User: The target is dihydrofolate reductase from unclassified Candidatus Arthromitus.

Target sequence: MIKLIACIDKYSSLGINNNLIYFIKEDLKIFKEKTINNIVVMGRKTFNSLNNKPLPNRENIIISRNLCNPKDKSYTVFNDINSVLKLNTPKDIFIIGGSKIYKYFTDFYDEIHLTMIKDKYTKVYPINQSVKLNIQLNNFKLIDQKEYDIFFIKIYQRIK

Starting minibinder: EYPTKEDAKRLKELMDKVDKGDYTPEDRSELQKLFKQAIMAPDPGYSKEYLDKLIDKYSDVLNQ

Predicted structure:
Amino acid sequence: MIKLIACIDKYSSLGINNNLIYFIKEDLKIFKEKTINNIVVMGRKTFNSLNNKPLPNRENIIISRNLCNPKDKSYTVFNDINSVLKLNTPKDIFIIGGSKIYKYFTDFYDEIHLTMIKDKYTKVYPINQSVKLNIQLNNFKLIDQKEYDIFFIKIYQRIK
Amino acid sequence: EYPTKEDAKRLKELMDKVDKGDYTPEDRSELQKLFKQAIMAPDPGYSKEYLDKLIDKYSDVLNQ
Repeated sequence: MIKLIACIDKYSSLGINNNLIYFIKEDLKIFKEKTINNIVVMGRKTFNSLNNKPLPNRENIIISRNLCNPKDKSYTVFNDINSVLKLNTPKDIFIIGGSKIYKYFTDFYDEIHLTMIKDKYTKVYPINQSVKLNIQLNNFKLIDQKEYDIFFIKIYQRIK
Repeated sequence: EYPTKEDAKRLKELMDKVDKGDYTPEDRSELQKLFKQAIMAPDPGYSKEYLDKLIDKYSDVLNQ
């Protein structure tokens, strides 16, 4: 399955100035638990935010026209999303960002996994400078929700 | 393997800068990246409790 995974607040912000707005230990642990032993797909900017190091115990795919495949095969570079869509695998494929990569997969998500910051804990920042997640949920149904101290996890599934 | 010796050294340097109040926004951004990498690495047999305590200690800076 192809799954979007992201953390947003009420403004749909993913980040600002290439940084996390919200550094949440428990959310990052949940992200690890969901993605371990699966496939993660990201753009060059998201890879840079990981210090250009693949996430361990996951198959790492970078979408980029300008990055070369490494000799040690620690990650795989594709120049477009079609190579991801053609994968024949029993593993889940998590799209982990950034905003441009999320947009490329718009028509292909089977599930959307959102960490949603509770309104009470929304930070003050220059909202017009943040990078947004722009997704439509009208073709999806909420299938799971879990409440945590400062956020919710919501999982949406595509309506067939 | 994560953290590497280099990443562990750099993390210590950044924590020392934060403790002294002598850090930049770029230092904070790098600190976020290093702690994120540490959380996301499933390293068996080293102190996850220690990492949790460090992250809690620097939580205000990480979320600034």

All structures and binding effects discussed here come from computation, not from experiment.

What happens if the binder's aspartate 52 goes to serine, leucine 62 to arginine and asparagine 63 to phenylalanine?

Advisor: Predicted affinity falls sharply. In the starting design, our baseline, Asp52 forms salt bridges with the target's Lys25 and Lys29, Leu62 rests on its Phe23, and Asn63 hydrogen-bonds to Phe23's backbone and Lys123. The mutations remove an acid, a greasy contact and an amide together, and the variant has no reliable modelled placement.

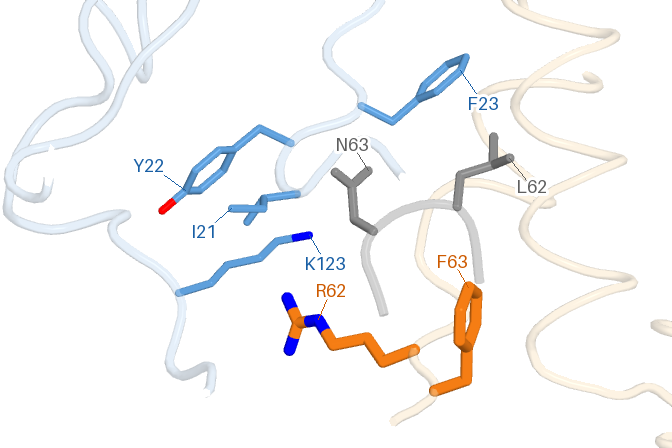
Asparagine 63 to phenylalanine and leucine 62 to arginine, overlaid on the baseline pose near target Phe23 and Lys123, with old side chains gray, new ones orange and target residues blue. Here and below, any dashes link polar atoms that lie close in one sampled model; the text goes by what most predictions agree on, which may be fewer bonds.

User: What about methionine 40 to aspartate, aspartate 52 to tyrosine and glutamine 64 to glutamate?

Advisor: This variant ranks far lower, and its position is uncertain. Met40 lies against the target's Phe31 and Leu55, where burying a charge is probably costly, and tyrosine cannot replace Asp52's salt bridges. Gln64 only grazes target Lys123.

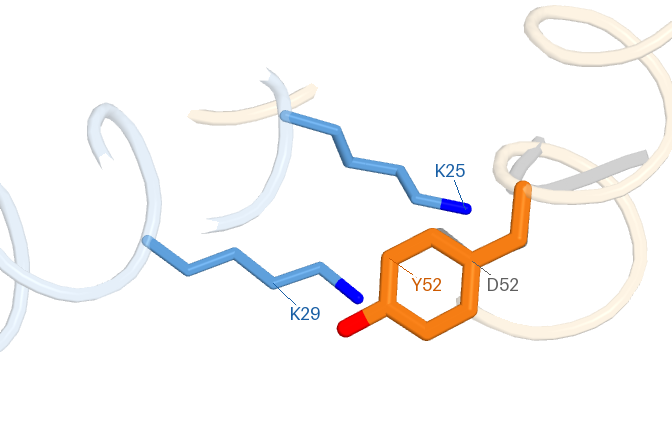
Aspartate 52 to tyrosine, overlaid on the baseline pose beside target Lys25 and Lys29.

User: And glutamine 32 to glutamate with aspartate 52 to serine?

Advisor: The pair is predicted to weaken binding, with no dependable pose. It puts a charge where Gln32 meets the target's Phe23 ring and removes one beside two target lysines; either could hurt.

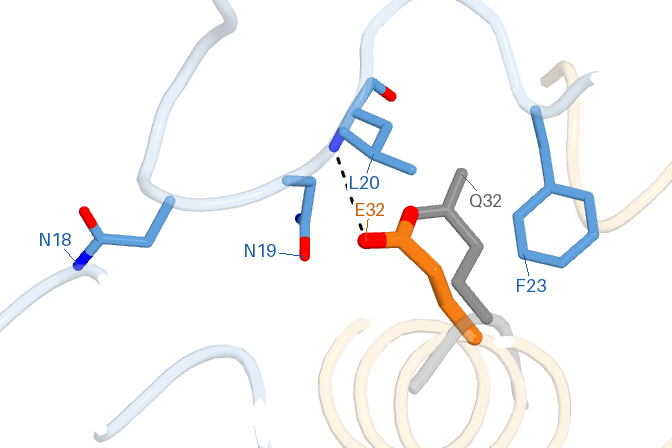
Glutamine 32 to glutamate near target Asn19, Leu20 and Phe23.

User: How about lysine 33 to arginine, proline 42 to glycine and isoleucine 55 to leucine?

Advisor: Predicted affinity holds about steady, so the baseline stays. Arg33 keeps the target's Ser49 but loses Asn51, and Gly42 gives up proline's contacts with target Ile36, Pro56 and Asn57. Possibly in compensation, Leu55 adds target Phe23 and the binder's Ala41 reaches Pro56.

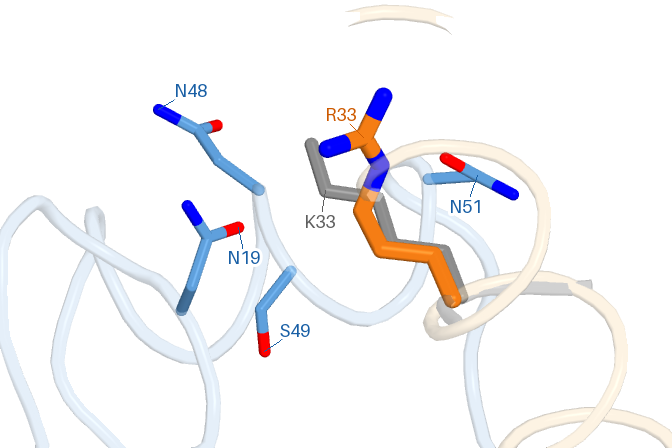
Lysine 33 to arginine near target Ser49 and Asn51.

User: Suppose glutamine 37 goes to alanine, aspartate 52 to glutamate and isoleucine 55 to threonine?

Advisor: The variant ranks lower and cannot be placed with confidence. Alanine cannot make Gln37's hydrogen bond to the target's Leu50 backbone, and threonine offers target Lys25 less hydrocarbon than isoleucine. Glu52 keeps the charge but extends its reach.

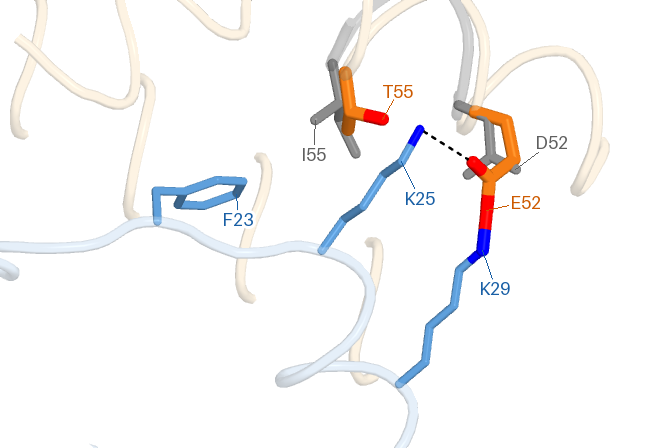
Aspartate 52 to glutamate and isoleucine 55 to threonine beside target Lys25 and Lys29.

User: What do lysine 33 to methionine and lysine 36 to phenylalanine do?

Advisor: Predicted affinity rises sharply, making this the new baseline. Both mutations sit in the binder's second helix. Phe36 meets the target's Leu28 and Leu50 as lysine did, but an uncharged ring plausibly suits those leucines much better. Met33 trades target Ser49 for Leu50 and keeps Asn51. Elsewhere, the binder's Asp52 loses its salt bridge to Lys25.

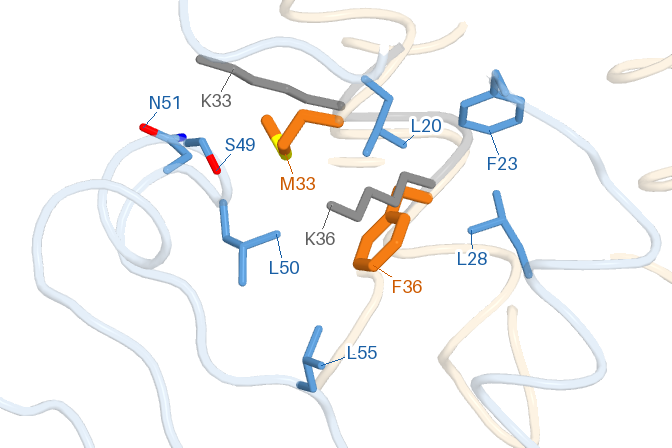
Lysine 36 to phenylalanine and lysine 33 to methionine among target Leu28, Leu50 and Asn51.

User: From there, what about glutamine 37 to serine, leucine 62 to isoleucine and asparagine 63 to tryptophan?

Advisor: These are predicted to weaken binding greatly. Ser37 loses glutamine's hydrogen bond, which now goes to the target's Lys53 backbone, while Ile62 stays on Phe23. Trp63 spreads across target Tyr22, Phe23, Ile24 and Ile150 but forfeits asparagine's hydrogen bonds. The added surface apparently does not repay the losses.

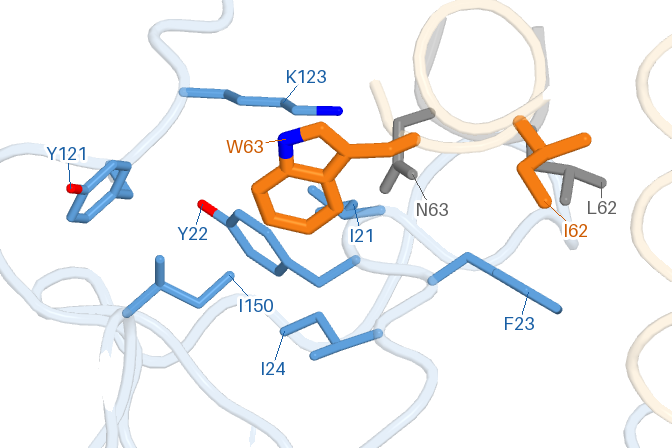
Asparagine 63 to tryptophan and leucine 62 to isoleucine near target Tyr22, Phe23 and Lys123.

User: And the binder's alanine 8 to glutamine, tyrosine 50 to glutamate and lysine 53 to glutamate?

Advisor: This variant ranks higher and becomes the baseline. Contacts do not explain why: none of these positions steadily touches the target, before or after. A more negative binder might suit the lysine-rich site, but that is conjecture.

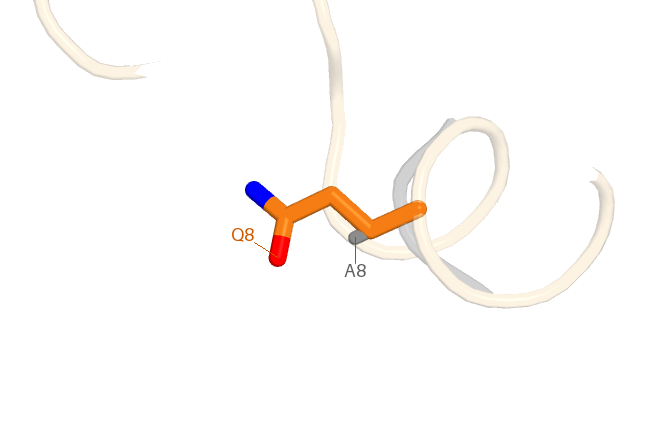
Alanine 8 to glutamine, with no target residue near enough to draw.

User: What of lysine 12 to glutamate, methionine 15 to lysine and methionine 33 to lysine?

Advisor: Predicted affinity is essentially unchanged, and the baseline stands. Positions 12 and 15 make no lasting target contact. Lys33 swaps the target's Leu50 for Ser49 and keeps Asn51.

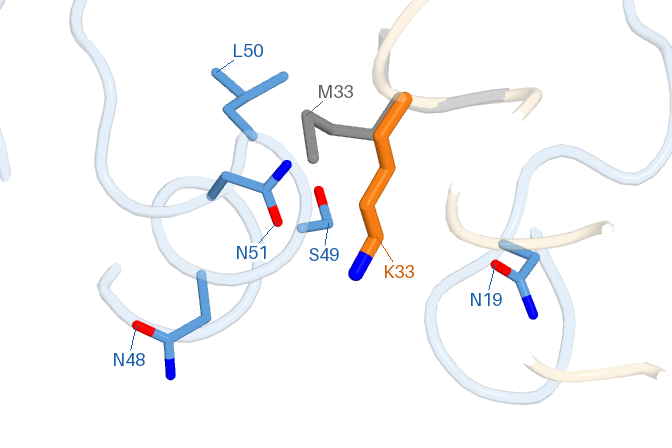
Methionine 33 to lysine near target Ser49, Leu50 and Asn51.

User: And methionine 33 to lysine with serine 59 to tyrosine?

Advisor: It ranks about level, so neither mutation is kept. Lys33 touches only the target's Ser49, and Tyr59 just brushes Phe23 and Ile150. Methionine again looks dispensable, suggesting that Phe36 supplied most of their joint gain.

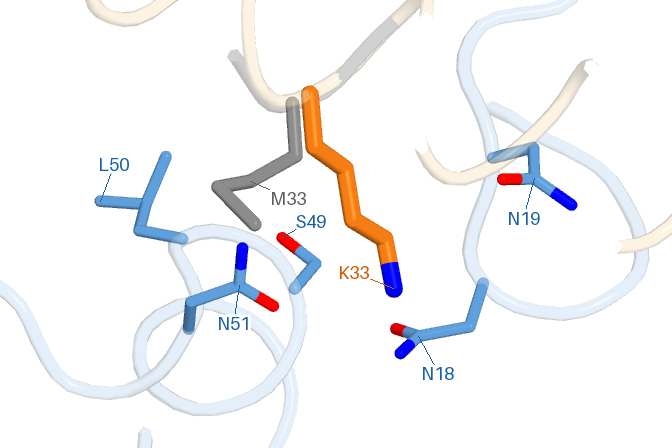
Methionine 33 to lysine beside target Asn19, Ser49 and Asn51.

User: How does methionine 33 to lysine fare with threonine 4 to serine and aspartate 16 to glutamate?

Advisor: Together they are predicted to strengthen binding, and all three enter the baseline. Ser4 hydrogen-bonds to the target's Lys53, where threonine had no stable contact, and the binder's nearby Tyr2 gains Pro56. Glu16 stays clear of the target, and Lys33 rests on Ser49. Better anchoring of the binder's opening loop may be responsible, though no variant isolates it.

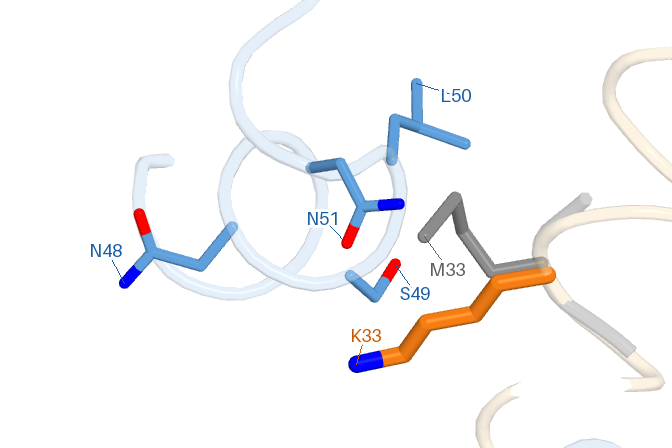
Methionine 33 to lysine alongside target Asn48, Ser49 and Leu50.

User: What about phenylalanine 36 to tryptophan and isoleucine 55 to threonine?

Advisor: Predicted affinity falls. Trp36 keeps the target's Leu28, Leu50 and Leu55 and adds Phe23 and Phe31, while Thr55 still touches Lys25. The larger ring may crowd the site, or threonine may cover the lysine less well; extra contacts do not guarantee a gain.

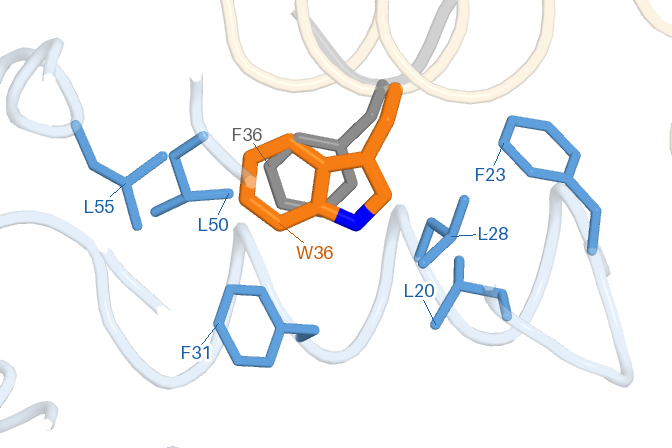
Phenylalanine 36 to tryptophan among target Phe23, Leu28, Phe31, Leu50 and Leu55.

User: And tyrosine 2 to tryptophan, glutamine 32 to leucine and leucine 34 to methionine?

Advisor: The variant ranks much lower. Leu32 stays on the target's Phe23 but cannot make glutamine's hydrogen bond to the Leu20 backbone. Trp2 hardly reaches target Lys53 and loses Pro56, Ser4's hydrogen bond disappears, and Met34 gives up a faint touch on Asn51. Loosening at both the loop and the helix could explain the drop.

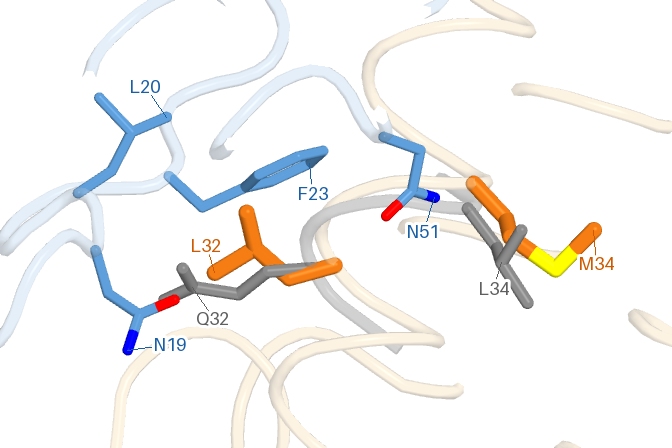
Glutamine 32 to leucine and leucine 34 to methionine near target Leu20, Phe23 and Asn51.

User: What if lysine 33 becomes glutamate, phenylalanine 35 histidine and phenylalanine 36 tyrosine?

Advisor: Predicted affinity falls steeply, and no trustworthy pose emerges. Phe35 lies on the target's Phe23 and Phe36 among its leucines, so more polar rings probably suit these spots poorly. The charge reversal beside target Ser49 may also contribute.

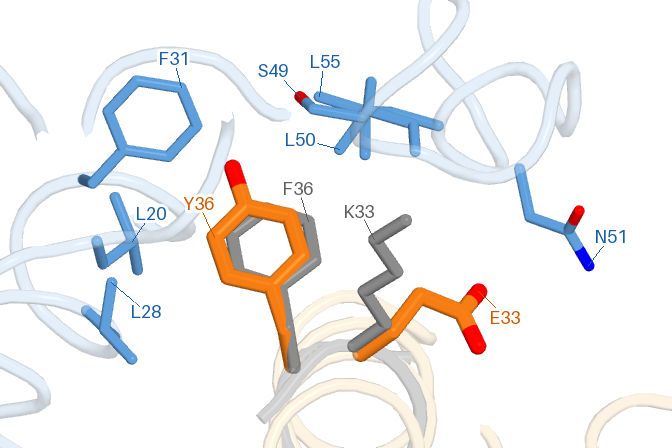
Phenylalanine 36 to tyrosine and lysine 33 to glutamate near target Leu28, Ser49 and Leu50.

User: How about arginine 28 to asparagine, aspartate 52 to phenylalanine and leucine 62 to isoleucine?

Advisor: This set is predicted to weaken binding substantially. Phe52 lies along the target's Lys25 and Lys29 but loses aspartate's salt bridge to Lys29, a plausible cause. Ile62 keeps target Phe23, neither residue at 28 engages the target, and Ser4's hydrogen bond goes.

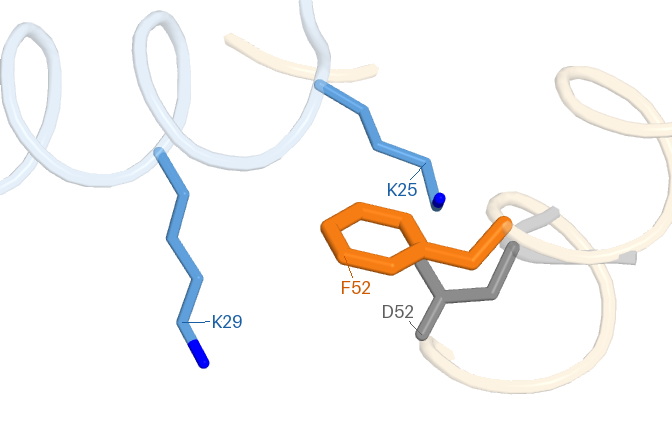
Aspartate 52 to phenylalanine beside target Lys25 and Lys29.

User: And isoleucine 39 to valine, methionine 40 to phenylalanine and aspartate 52 to serine?

Advisor: It ranks far below the baseline. The shorter Val39 loses the target's Phe23, and the rigid Phe40 leaves Leu28 while reaching Pro56 and Arg58. Ser52 hydrogen-bonds to target Lys25 but has no charge for Lys29. Every variant replacing Asp52 has ranked lower, though always with other mutations present.

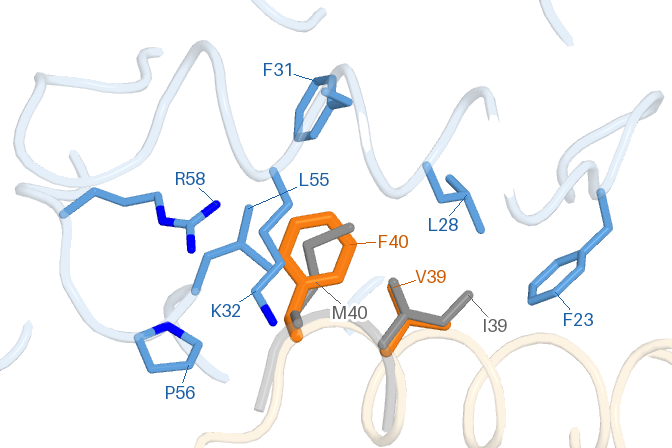
Methionine 40 to phenylalanine and isoleucine 39 to valine near target Phe23, Leu28, Phe31 and Arg58.

User: What about phenylalanine 35 to methionine, isoleucine 39 to methionine and alanine 41 to serine?

Advisor: Predicted affinity falls. Both methionines keep the earlier contacts, including the target's Phe23, and Met39 adds Lys25, but flexible chains may fit less snugly. Ser41 loses alanine's backbone hydrogen bond to target Lys32, and Ser4 releases Lys53.

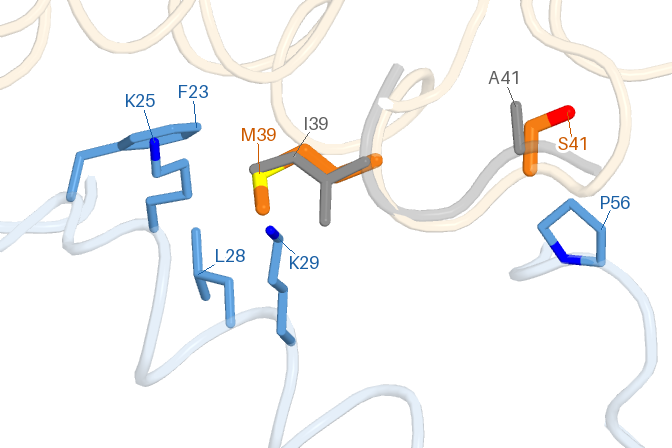
Isoleucine 39 to methionine and alanine 41 to serine near target Phe23, Lys25, Leu28 and Pro56.

User: And isoleucine 55 to leucine with leucine 62 to phenylalanine?

Advisor: The variant ranks far lower, although Leu55 still meets the target's Lys25 and Phe62 its Phe23. The binder's Ser4 and Gln32 lose hydrogen bonds while Gln37 gains some, hinting at a shifted fit. Leu55 appeared earlier in a neutral variant, so suspicion leans toward the bulkier Phe62.

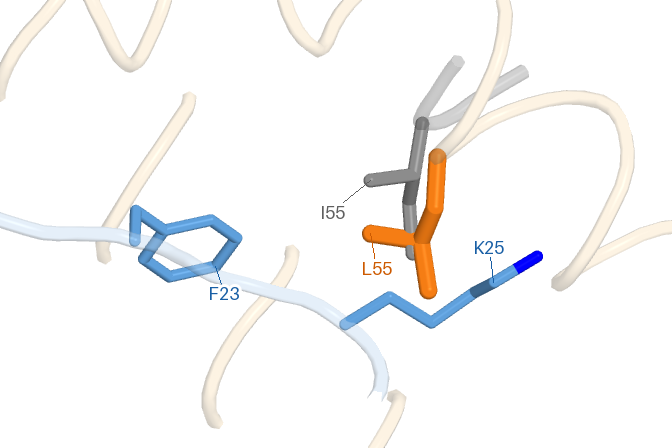
Isoleucine 55 to leucine beside target Phe23 and Lys25.

User: Which design comes out best overall?

Advisor: The current baseline, which ranks far above the start and has a confidently modelled interface. It carries threonine 4 to serine, alanine 8 to glutamine, aspartate 16 to glutamate, lysine 36 to phenylalanine, tyrosine 50 to glutamate and lysine 53 to glutamate.

Final sequence: EYPSKEDQKRLKELMEKVDKGDYTPEDRSELQKLFFQAIMAPDPGYSKEELDELIDKYSDVLNQ

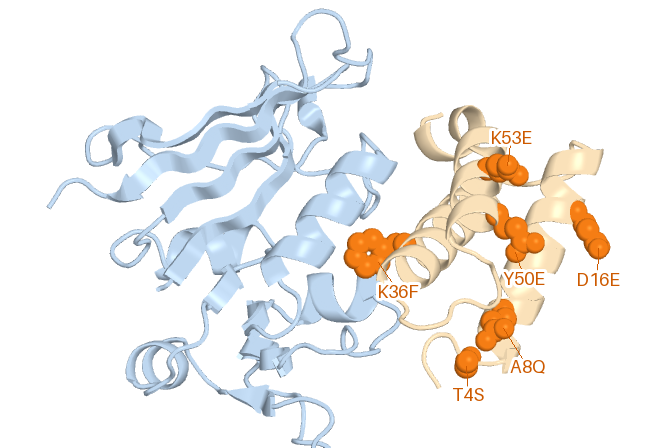
The whole final complex, target pale blue and binder pale orange, with side chains that differ from the start as orange spheres.

User: So what does this target want from a binder?

Advisor: The predictions favor a hydrophobic center: binder Phe36, Ile39 and Met40 against the target's Leu28, Phe31, Leu50 and Leu55, with Phe35 and Leu62 on its Phe23. Around that, they favor acids facing target lysines: Asp52 with Lys29, Asp56 with Lys25 and Asp7 with Lys53. The binder's Gln32 and Asn63 offer amides to the target's backbone, while Tyr2 and Ser4 hold its Lys53. Binder position 33 accepts lysine, methionine or arginine.

They disfavor charged or polar groups in the center, replacing Asp52, and trading hydrogen bonds for bulk. Because the mutations came in groups, each single-position preference remains an inference.